# Side-chain swaps in a nanobody against Nup50

Target, the nuclear pore complex protein Nup50: MEREETDEPPKVDVKEVKEDDAFYSKKCKLFYKKDSEFKEKGVGTLHLKKSNDDKVQLLIRADTNLGHILLNILLQASLHVSRLGKNNVMVVCVPNPPVDEKNPSSPVPLLIRVKTSEDADQLHQLLEEKKA

Starting nanobody (VHH): QVQLQESGGGLVQAGGSLRLSCAASGRNFRILMMGWFRQAPGKEREFVAAVEWSSGSTYNADSVKGRFTISRDNAKNTVSLQMNSLKPEDTAVYYCAADAQSPDSYEPREYWGQGTQVTVSS

Structure prediction before any mutation:
């Protein structure tokens, strides 16, 4: 966190916006495809949570004190999930929040980058397993 | 860069009300989330309330649920905190925070105001 010097208060760790009911969590970086290249959307933590509809929610929140939402979707059986490169998992979905306000209902390829290829394998397998 | 300016703090009797406001300013920025934290003397800073900018979804700490209401004004890049039924334990410096994206940064950043004092007397 950037902070202004002088009498500013010390940084404190506040966790009121959190995902205590997630059954899987993993640090990641999220990218979205625009103009034939992947653009960085942010760094955060991916959570998988059970929703009330027997579906699994995929939620990525930024690593900030407020934790703004980078991605919030429900896994569906039709969701395209695949590996790309060493440590990325690609999903194609209608992103929420939208990345293109002019075409908010259009599917967009997203990359979820994790630390290791083993983590990417685990995430890929888990997403395939949990989509309904 | 994005700058946050709080207003509306002050002294109030227990049971009273105050409304805090925080305006975000800067060049070519987009707010993703805004909210309030507070820090009482000798205590750690704690979360109070926040609003997700695109959806309008709100979050409140349990300690203020039912008494504080956060709201936003998209056109003015302003978040407000209506504080009702104030108690002496609500006495603190209240800080505005924002997650915002500017064109000079390739990822969103966390911004903080300088704080506004709220004092609730018995």
């Amino acid at each position: 966190m950037e902070r202004e010097e002088t009498d500013e208060p010390p940084k404190v760790d506040v966790k009121e916006v959190k995902e205590d009911d997630a059954f899987y969590s993993k640090k990641c970086k999220l990218f979205y495809k625009k103009d034939s290249e992947f653009k960085e959307k942010g760094v955060g933590t991916l959570h998988l949570k059970k929703s009330n509809d027997d579906k699994v929610q995929l939620l990525i929140r930024a690593d900030t004190n407020l934790g703004h939402i980078l991605l919030n979707i429900l896994l569906q059986a039709s969701l395209h999930v695949s590996r790309l490169g060493k440590n990325n998992v690609m999903v194609v979905c209608v992103p929420n929040p939208p990345v293109d306000e002019k075409n908010p209902s259009s599917p967009v390829p997203l990359l979820i980058r994790v630390k290791t290829s083993e983590d990417a394998d685990q995430l890929h397998q888990l997403l395939e397993e949990k989509k309904a | 860069q994005v700058q946050l300016q709080e207003s509306g703090g002050g002294l109030v009797q227990a049971g009273g009300s105050l409304r805090l406001s925080c305006a975000a300013s800067g060049r070519n920025f987009r707010i993703l989330m805004m909210g309030w934290f507070r820090q009482a003397p000798g205590k750690e800073r704690e979360f109070v309330a926040a609003v997700e900018w695109s959806s309008g979804s709100t979050y409140n700490a349990d300690s203020v649920k039912g008494r504080f209401t956060i709201s936003r004004d998209n056109a003015k890049n302003t978040v407000s905190l209506q504080m009702n039924s104030l108690k002496p334990e609500d006495t603190a410096v209240y800080y505005c925070a924002a997650d915002a994206q500017s064109p000079d940064s390739y990822e969103p950043r966390e911004y903080w105001g300088q704080g506004t004092q709220v004092t609730v007397s018995s």

The starting design sits over target loop T64–I69, near strand residues E40 and R61 and a loop stretch containing V12, V14 and V17. Each chain is numbered sequentially, without an antibody scheme. All structures and binding outcomes here are computer predictions, not measurements. Each variant is built on the working design, the best so far, and compared with it.

## M33N/G35F/E52W/E107Y

In CDR1, M33 rests on target L66 and H68, and G35 grazes L66. CDR2's E52 touches target I69, while CDR3's E107 lies near the like-charged target E40. The variant underperforms badly in silico. No reliable pose emerges; the added rings may crowd the interface, but no swap can be singled out.

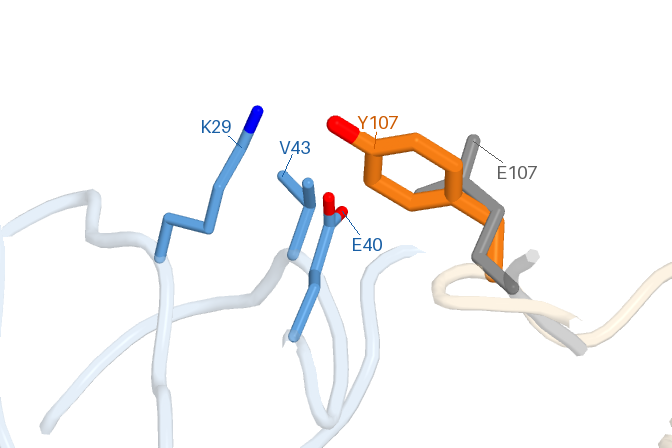
E107Y laid onto the earlier pose near target K29, E40 and V43, with the old side chain gray, the new one orange and target residues blue. Throughout, dashed lines are the polar contacts of just the one model drawn; the text counts only contacts that most of the models share.

## E110P

CDR3's E110 lies against target T64 and hydrogen-bonds to N65. The modelled interaction gets weaker. The pose shifts and proline makes no lasting contact, plausibly because it lacks glutamate's reach and polar tip.

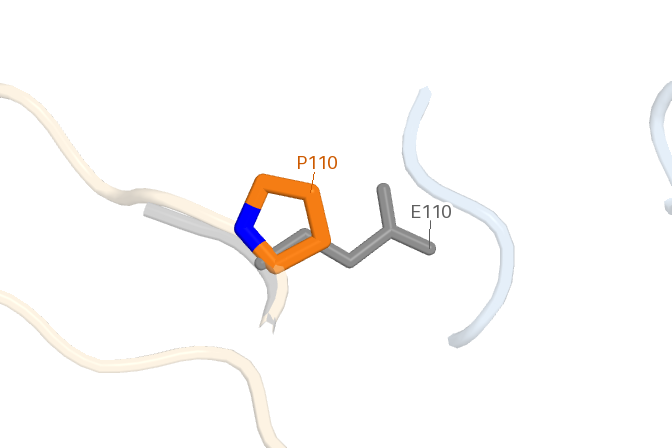
E110P, with the old binder laid onto the new pose and no target residue near enough to draw.

## D99I/R109F

CDR3's D99 nestles against target T64, L66 and H68, hydrogen-bonding to T64 and to H68's side chain and backbone. R109 has no regular partner. A large predicted loss follows, with no dependable pose. Isoleucine cannot form aspartate's hydrogen bonds, a likely cause, though R109F may contribute.

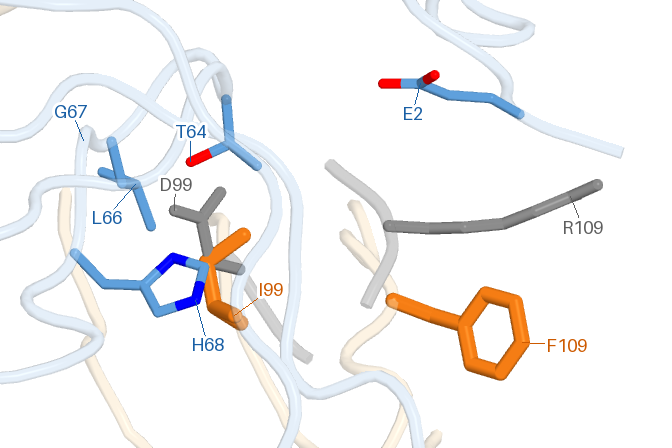
D99I/R109F with target T64, L66, G67 and H68.

## Y59M/A98M/D99G/R109V

CDR2's Y59 hydrogen-bonds to target R61, A98 skims target L66, D99 holds the target loop, and R109 is unengaged. This variant ranks far worse and cannot be placed confidently. Losing the polar groups at 59 and 99 together may leave too little to orient the nanobody.

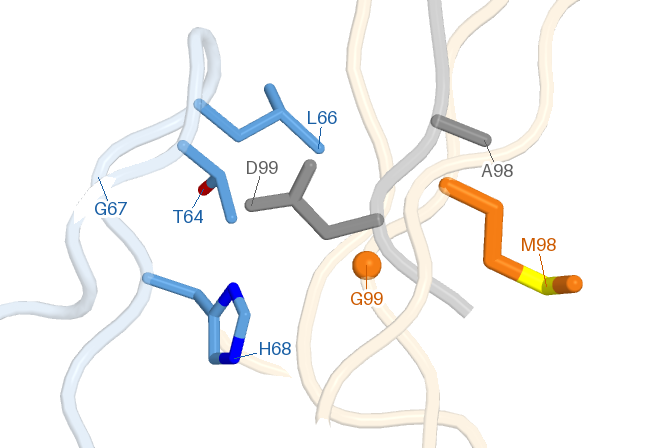
D99G and A98M beside target T64, L66, G67 and H68.

## M33K/S54V/Y59G/D99F

M33, Y59 and D99 hold their original contacts, while CDR2's S54 has no steady one. The result is a predicted loss. In a shifted pose, F99 lies on target A62, T64 and H68, and K33 bonds to L66's backbone but approaches the positive R61. V54 and G59 find no partner, and P108 leaves target H68. New bonds from E52 to target H68 and E110 to target T64 apparently fail to compensate.

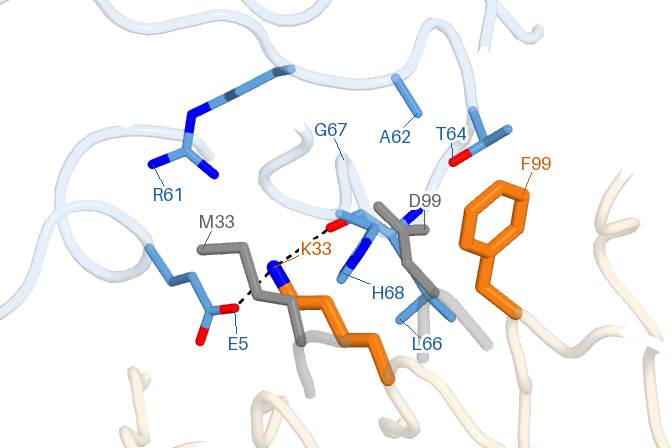
D99F and M33K with target R61, A62, T64, L66 and H68.

## D99K

Only D99, the partner of target T64 and H68, changes here. The modelled interaction becomes much weaker, and no trustworthy pose remains. This isolates position 99: a long, positive side chain seems unable to replace a short hydrogen-bond acceptor.

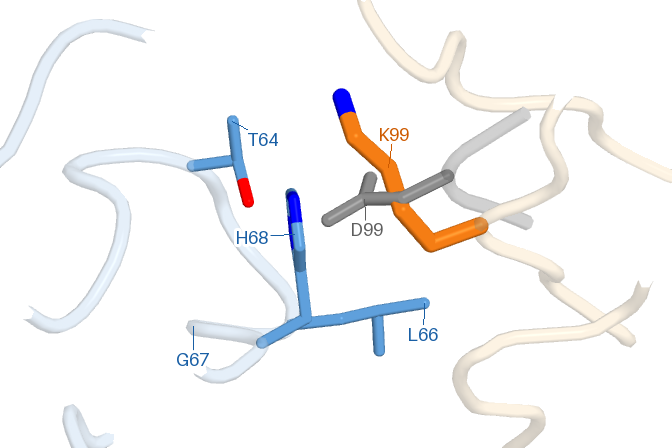
D99K beside target T64, L66, G67 and H68.

## S54F

S54 has no consistent target contact. With phenylalanine there, the design ranks about level, and the swap is not kept. The pose moves, F54 meets target P97 and P98, and Y106 reaches target K39. Aromatic rings often pair well with proline, but the contacts do not explain why these bring no benefit.

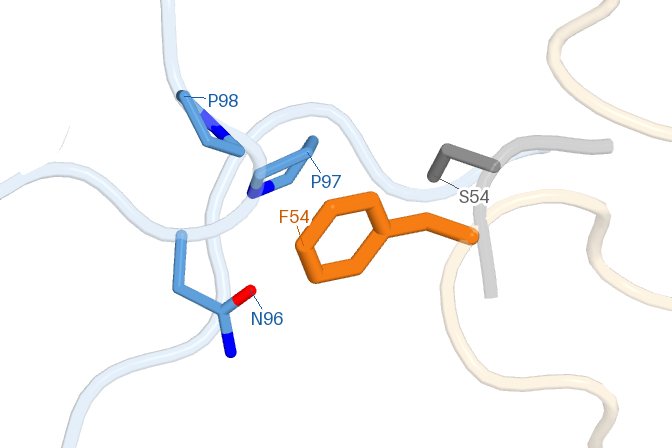
S54F near target N96, P97 and P98.

## D99L/E107S

D99 bonds to target T64 and H68, and E107 sits near target E40. The pair underperforms by a wide margin in silico, yielding no credible pose. Leucine resembles aspartate in shape but lacks its polarity, which probably outweighs any relief from removing E107's charge.

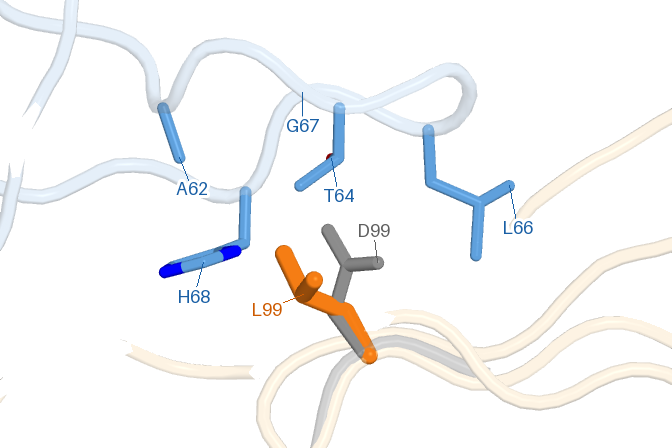
D99L laid onto the earlier pose, with target T64, L66, G67 and H68.

## Y59R/E107V

Y59 bonds to target R61, while E107 faces the negative target E40. The variant outperforms in silico and becomes the working design. The pose adjusts: R59 lies along target V17 and bonds to L66's backbone, despite nearing R61's positive charge, and V107 rests on E40. The backbone bond, the removed acid–acid repulsion or both could be responsible.

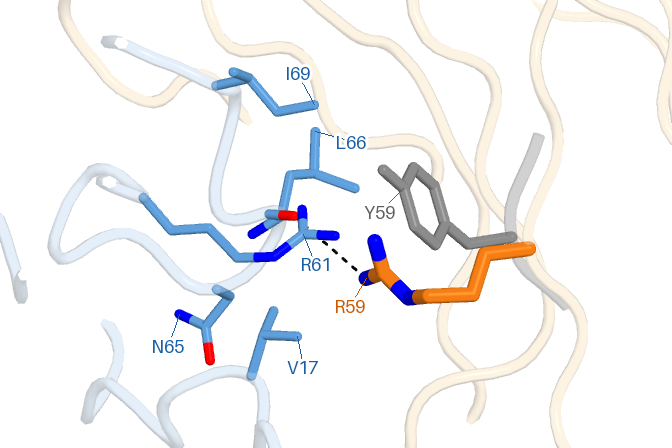
Y59R among target V17, R61, N65, L66 and I69.

## E52D/D99E/P108F/E110M

E52 now only brushes target I69. D99 bonds to target T64 and H68, P108 touches H68, and E110 bonds to N65. The predicted loss is large. E99 keeps bonds to T64 and H68, D52 meets I69 and F108 stays on H68, but M110 touches N65 and L66 without bonding. The pose shifts, pulling A97, V107 and framework W112 off their target partners. Glutamate's extra length may displace the nanobody, though the other swaps cloud this reading.

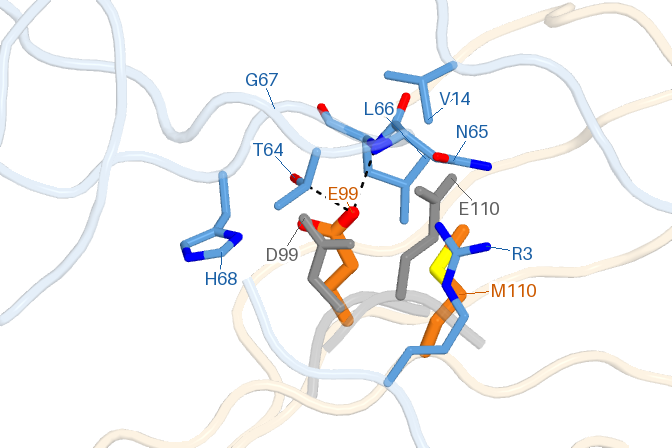
D99E and E110M with target V14, T64, N65, L66 and H68.

## R59I/D99S/P108R/E110A

R59, D99 and E110 all hydrogen-bond to the target's central loop, and P108 leans on target H68. The modelled interaction weakens sharply, leaving the pose undetermined. Stripping several polar anchors at once is the probable reason.

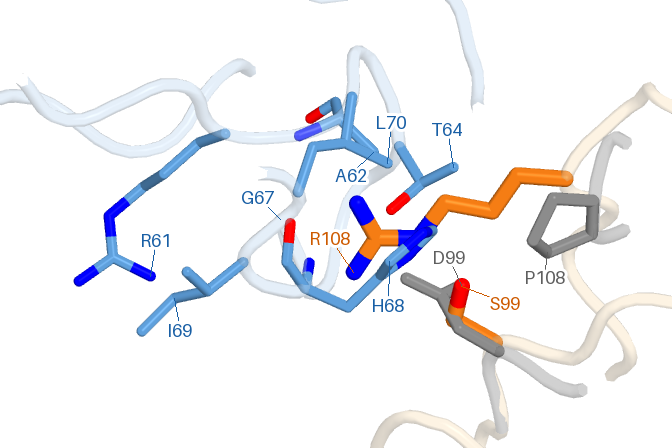
D99S and P108R laid onto the earlier pose, near target R61, T64, H68 and I69.

## M33A

M33 spans target L66 and H68. Alanine brings a predicted gain and is carried forward. A33 touches only H68, while E52 now also reaches H68 and bonds to the backbone of target I69. The smaller side chain seems to let CDR2 settle against the loop.

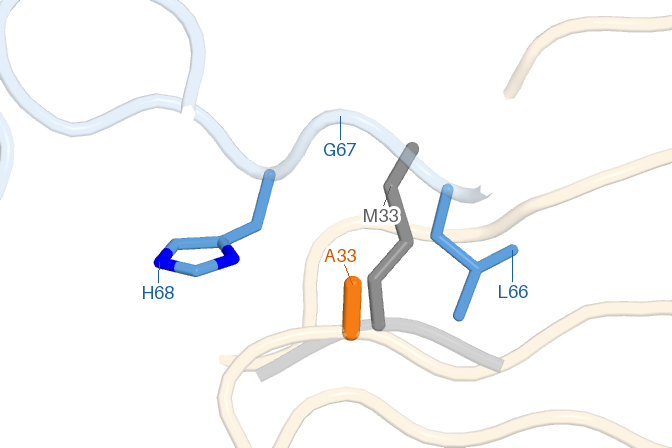
M33A beside target L66, G67 and H68.

## L32I/E52A/A98I/D99R

CDR1's L32 touches target H68, E52 bonds to I69's backbone, A98 grazes L66, and D99 bonds to T64 and H68. The variant ranks much worse, without a convincing pose. Both acids flanking H68 are gone, and arginine may fit position 99 as poorly as lysine.

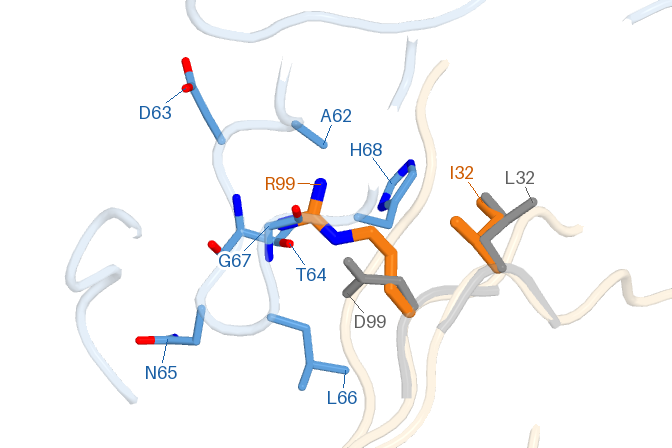
D99R and L32I laid onto the earlier pose, with target T64, N65, L66 and H68.

## L32A/P103E/Y106P/P108A

L32 and P108 contact target H68. Elsewhere in CDR3, Y106 skims target E40 and K41, and P103 has no stable partner. The modelled interaction gets stronger, and all four swaps join the working design. A32 keeps H68, A108 and P106 make only glancing contacts, and E103 stays free. V107 adds target K41 and E110 regains T64, suggesting that less bulk lets CDR3 seat better, though no single swap earns the credit.

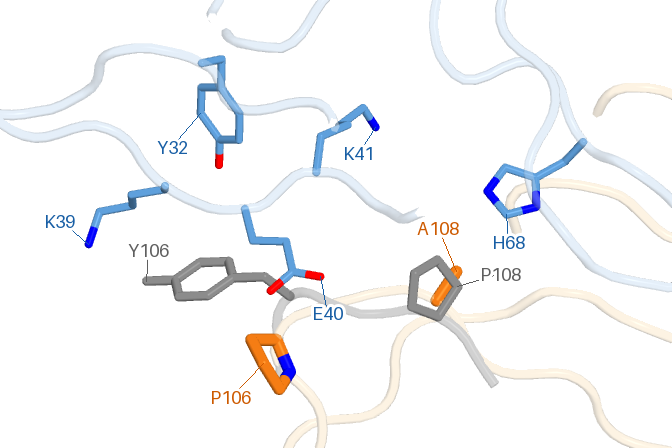
Y106P and P108A with target Y32, K39, E40, K41 and H68.

## A32L/A33M/R59Y/S102T

A32 and A33 touch target H68, R59 bonds to L66's backbone, and CDR3's S102 is unengaged. The variant, which restores three starting residues, underperforms in silico. L32 still meets H68, M33 spreads over target V17, L66 and H68, Y59 bonds to R61, and T102 stays free. As the pose shifts, E52 loses target H68 and W112 loses V12, consistent with CDR1 bulk obstructing a close fit.

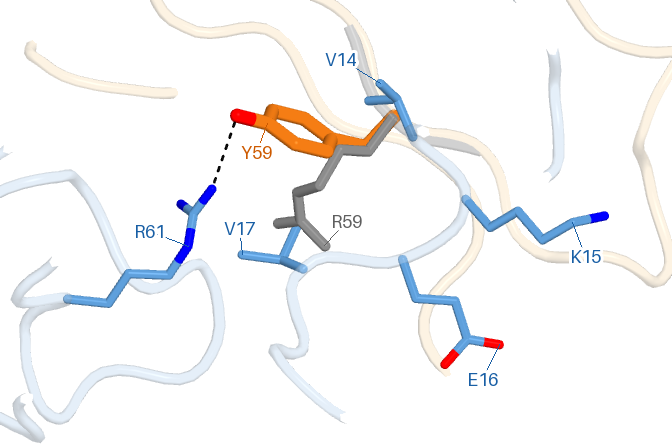
R59Y, with the old binder laid onto the new pose, near target V14, E16, V17 and R61.

## A32L/E52R/S54R/D99N

A32, E52 and D99 surround target H68, while S54 just reaches target P97 and P98. The outcome is a steep predicted loss. N99 still bonds to T64 and H68, but R52 keeps only a touch on I69, without the backbone bond. L32 and R54 add no partners, and the shifted pose takes V107 off target E40 and E110 off T64. Loss of negative charge around H68 may matter, although the swaps cannot be separated.

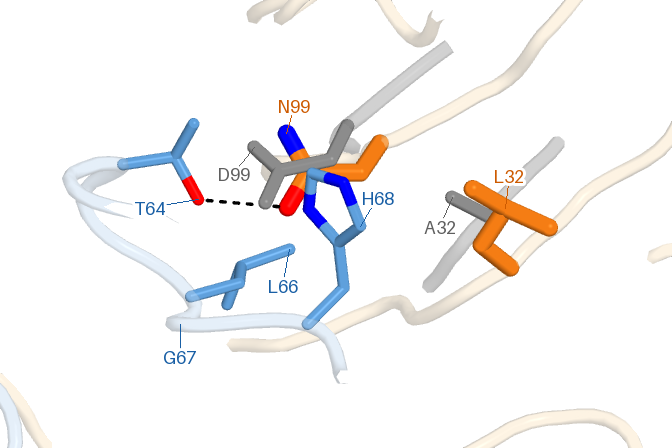
D99N and A32L beside target T64, L66, G67 and H68.

## The final design

The best design overall carries L32A/M33A/Y59R/P103E/Y106P/E107V/P108A. It ranks far better than the start, with a confidently predicted interface.

Final sequence: QVQLQESGGGLVQAGGSLRLSCAASGRNFRIAAMGWFRQAPGKEREFVAAVEWSSGSTRNADSVKGRFTISRDNAKNTVSLQMNSLKPEDTAVYYCAADAQSEDSPVAREYWGQGTQVTVSS

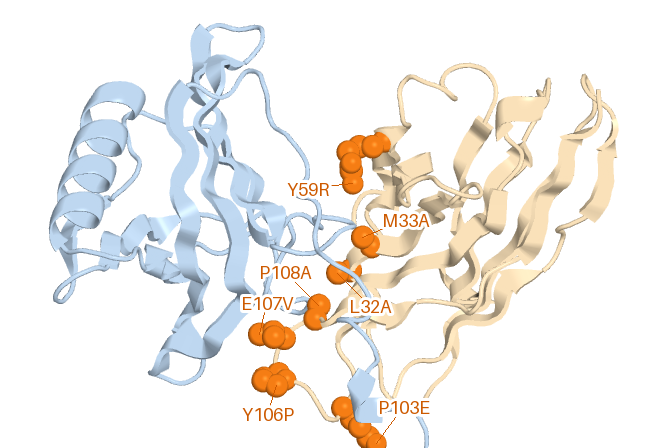
The final complex, with the target pale blue, the binder pale orange and side chains that differ from the start as orange spheres.

## What this target wants from a binder

The predictions favor polar anchors on target loop T64–I69. Foremost is aspartate at binder position 99, bonding to T64 and H68. Every variant replacing it ranks worse, even with glutamate or asparagine, although only lysine is tested alone. E110 bonds to target N65, while E52 and R59 reach the backbone at I69 and L66. Binder F37, A97 and W112 supply packing around N65 and L66.

Beside target H68, the models prefer alanine at binder position 33 and, less certainly, at 32 and 108. Uncharged valine at 107 appears to suit target E40 and K41. The predictions argue against replacing D99, putting proline at 110 or crowding H68, and extra contact with target P97 and P98 brings no computed advantage.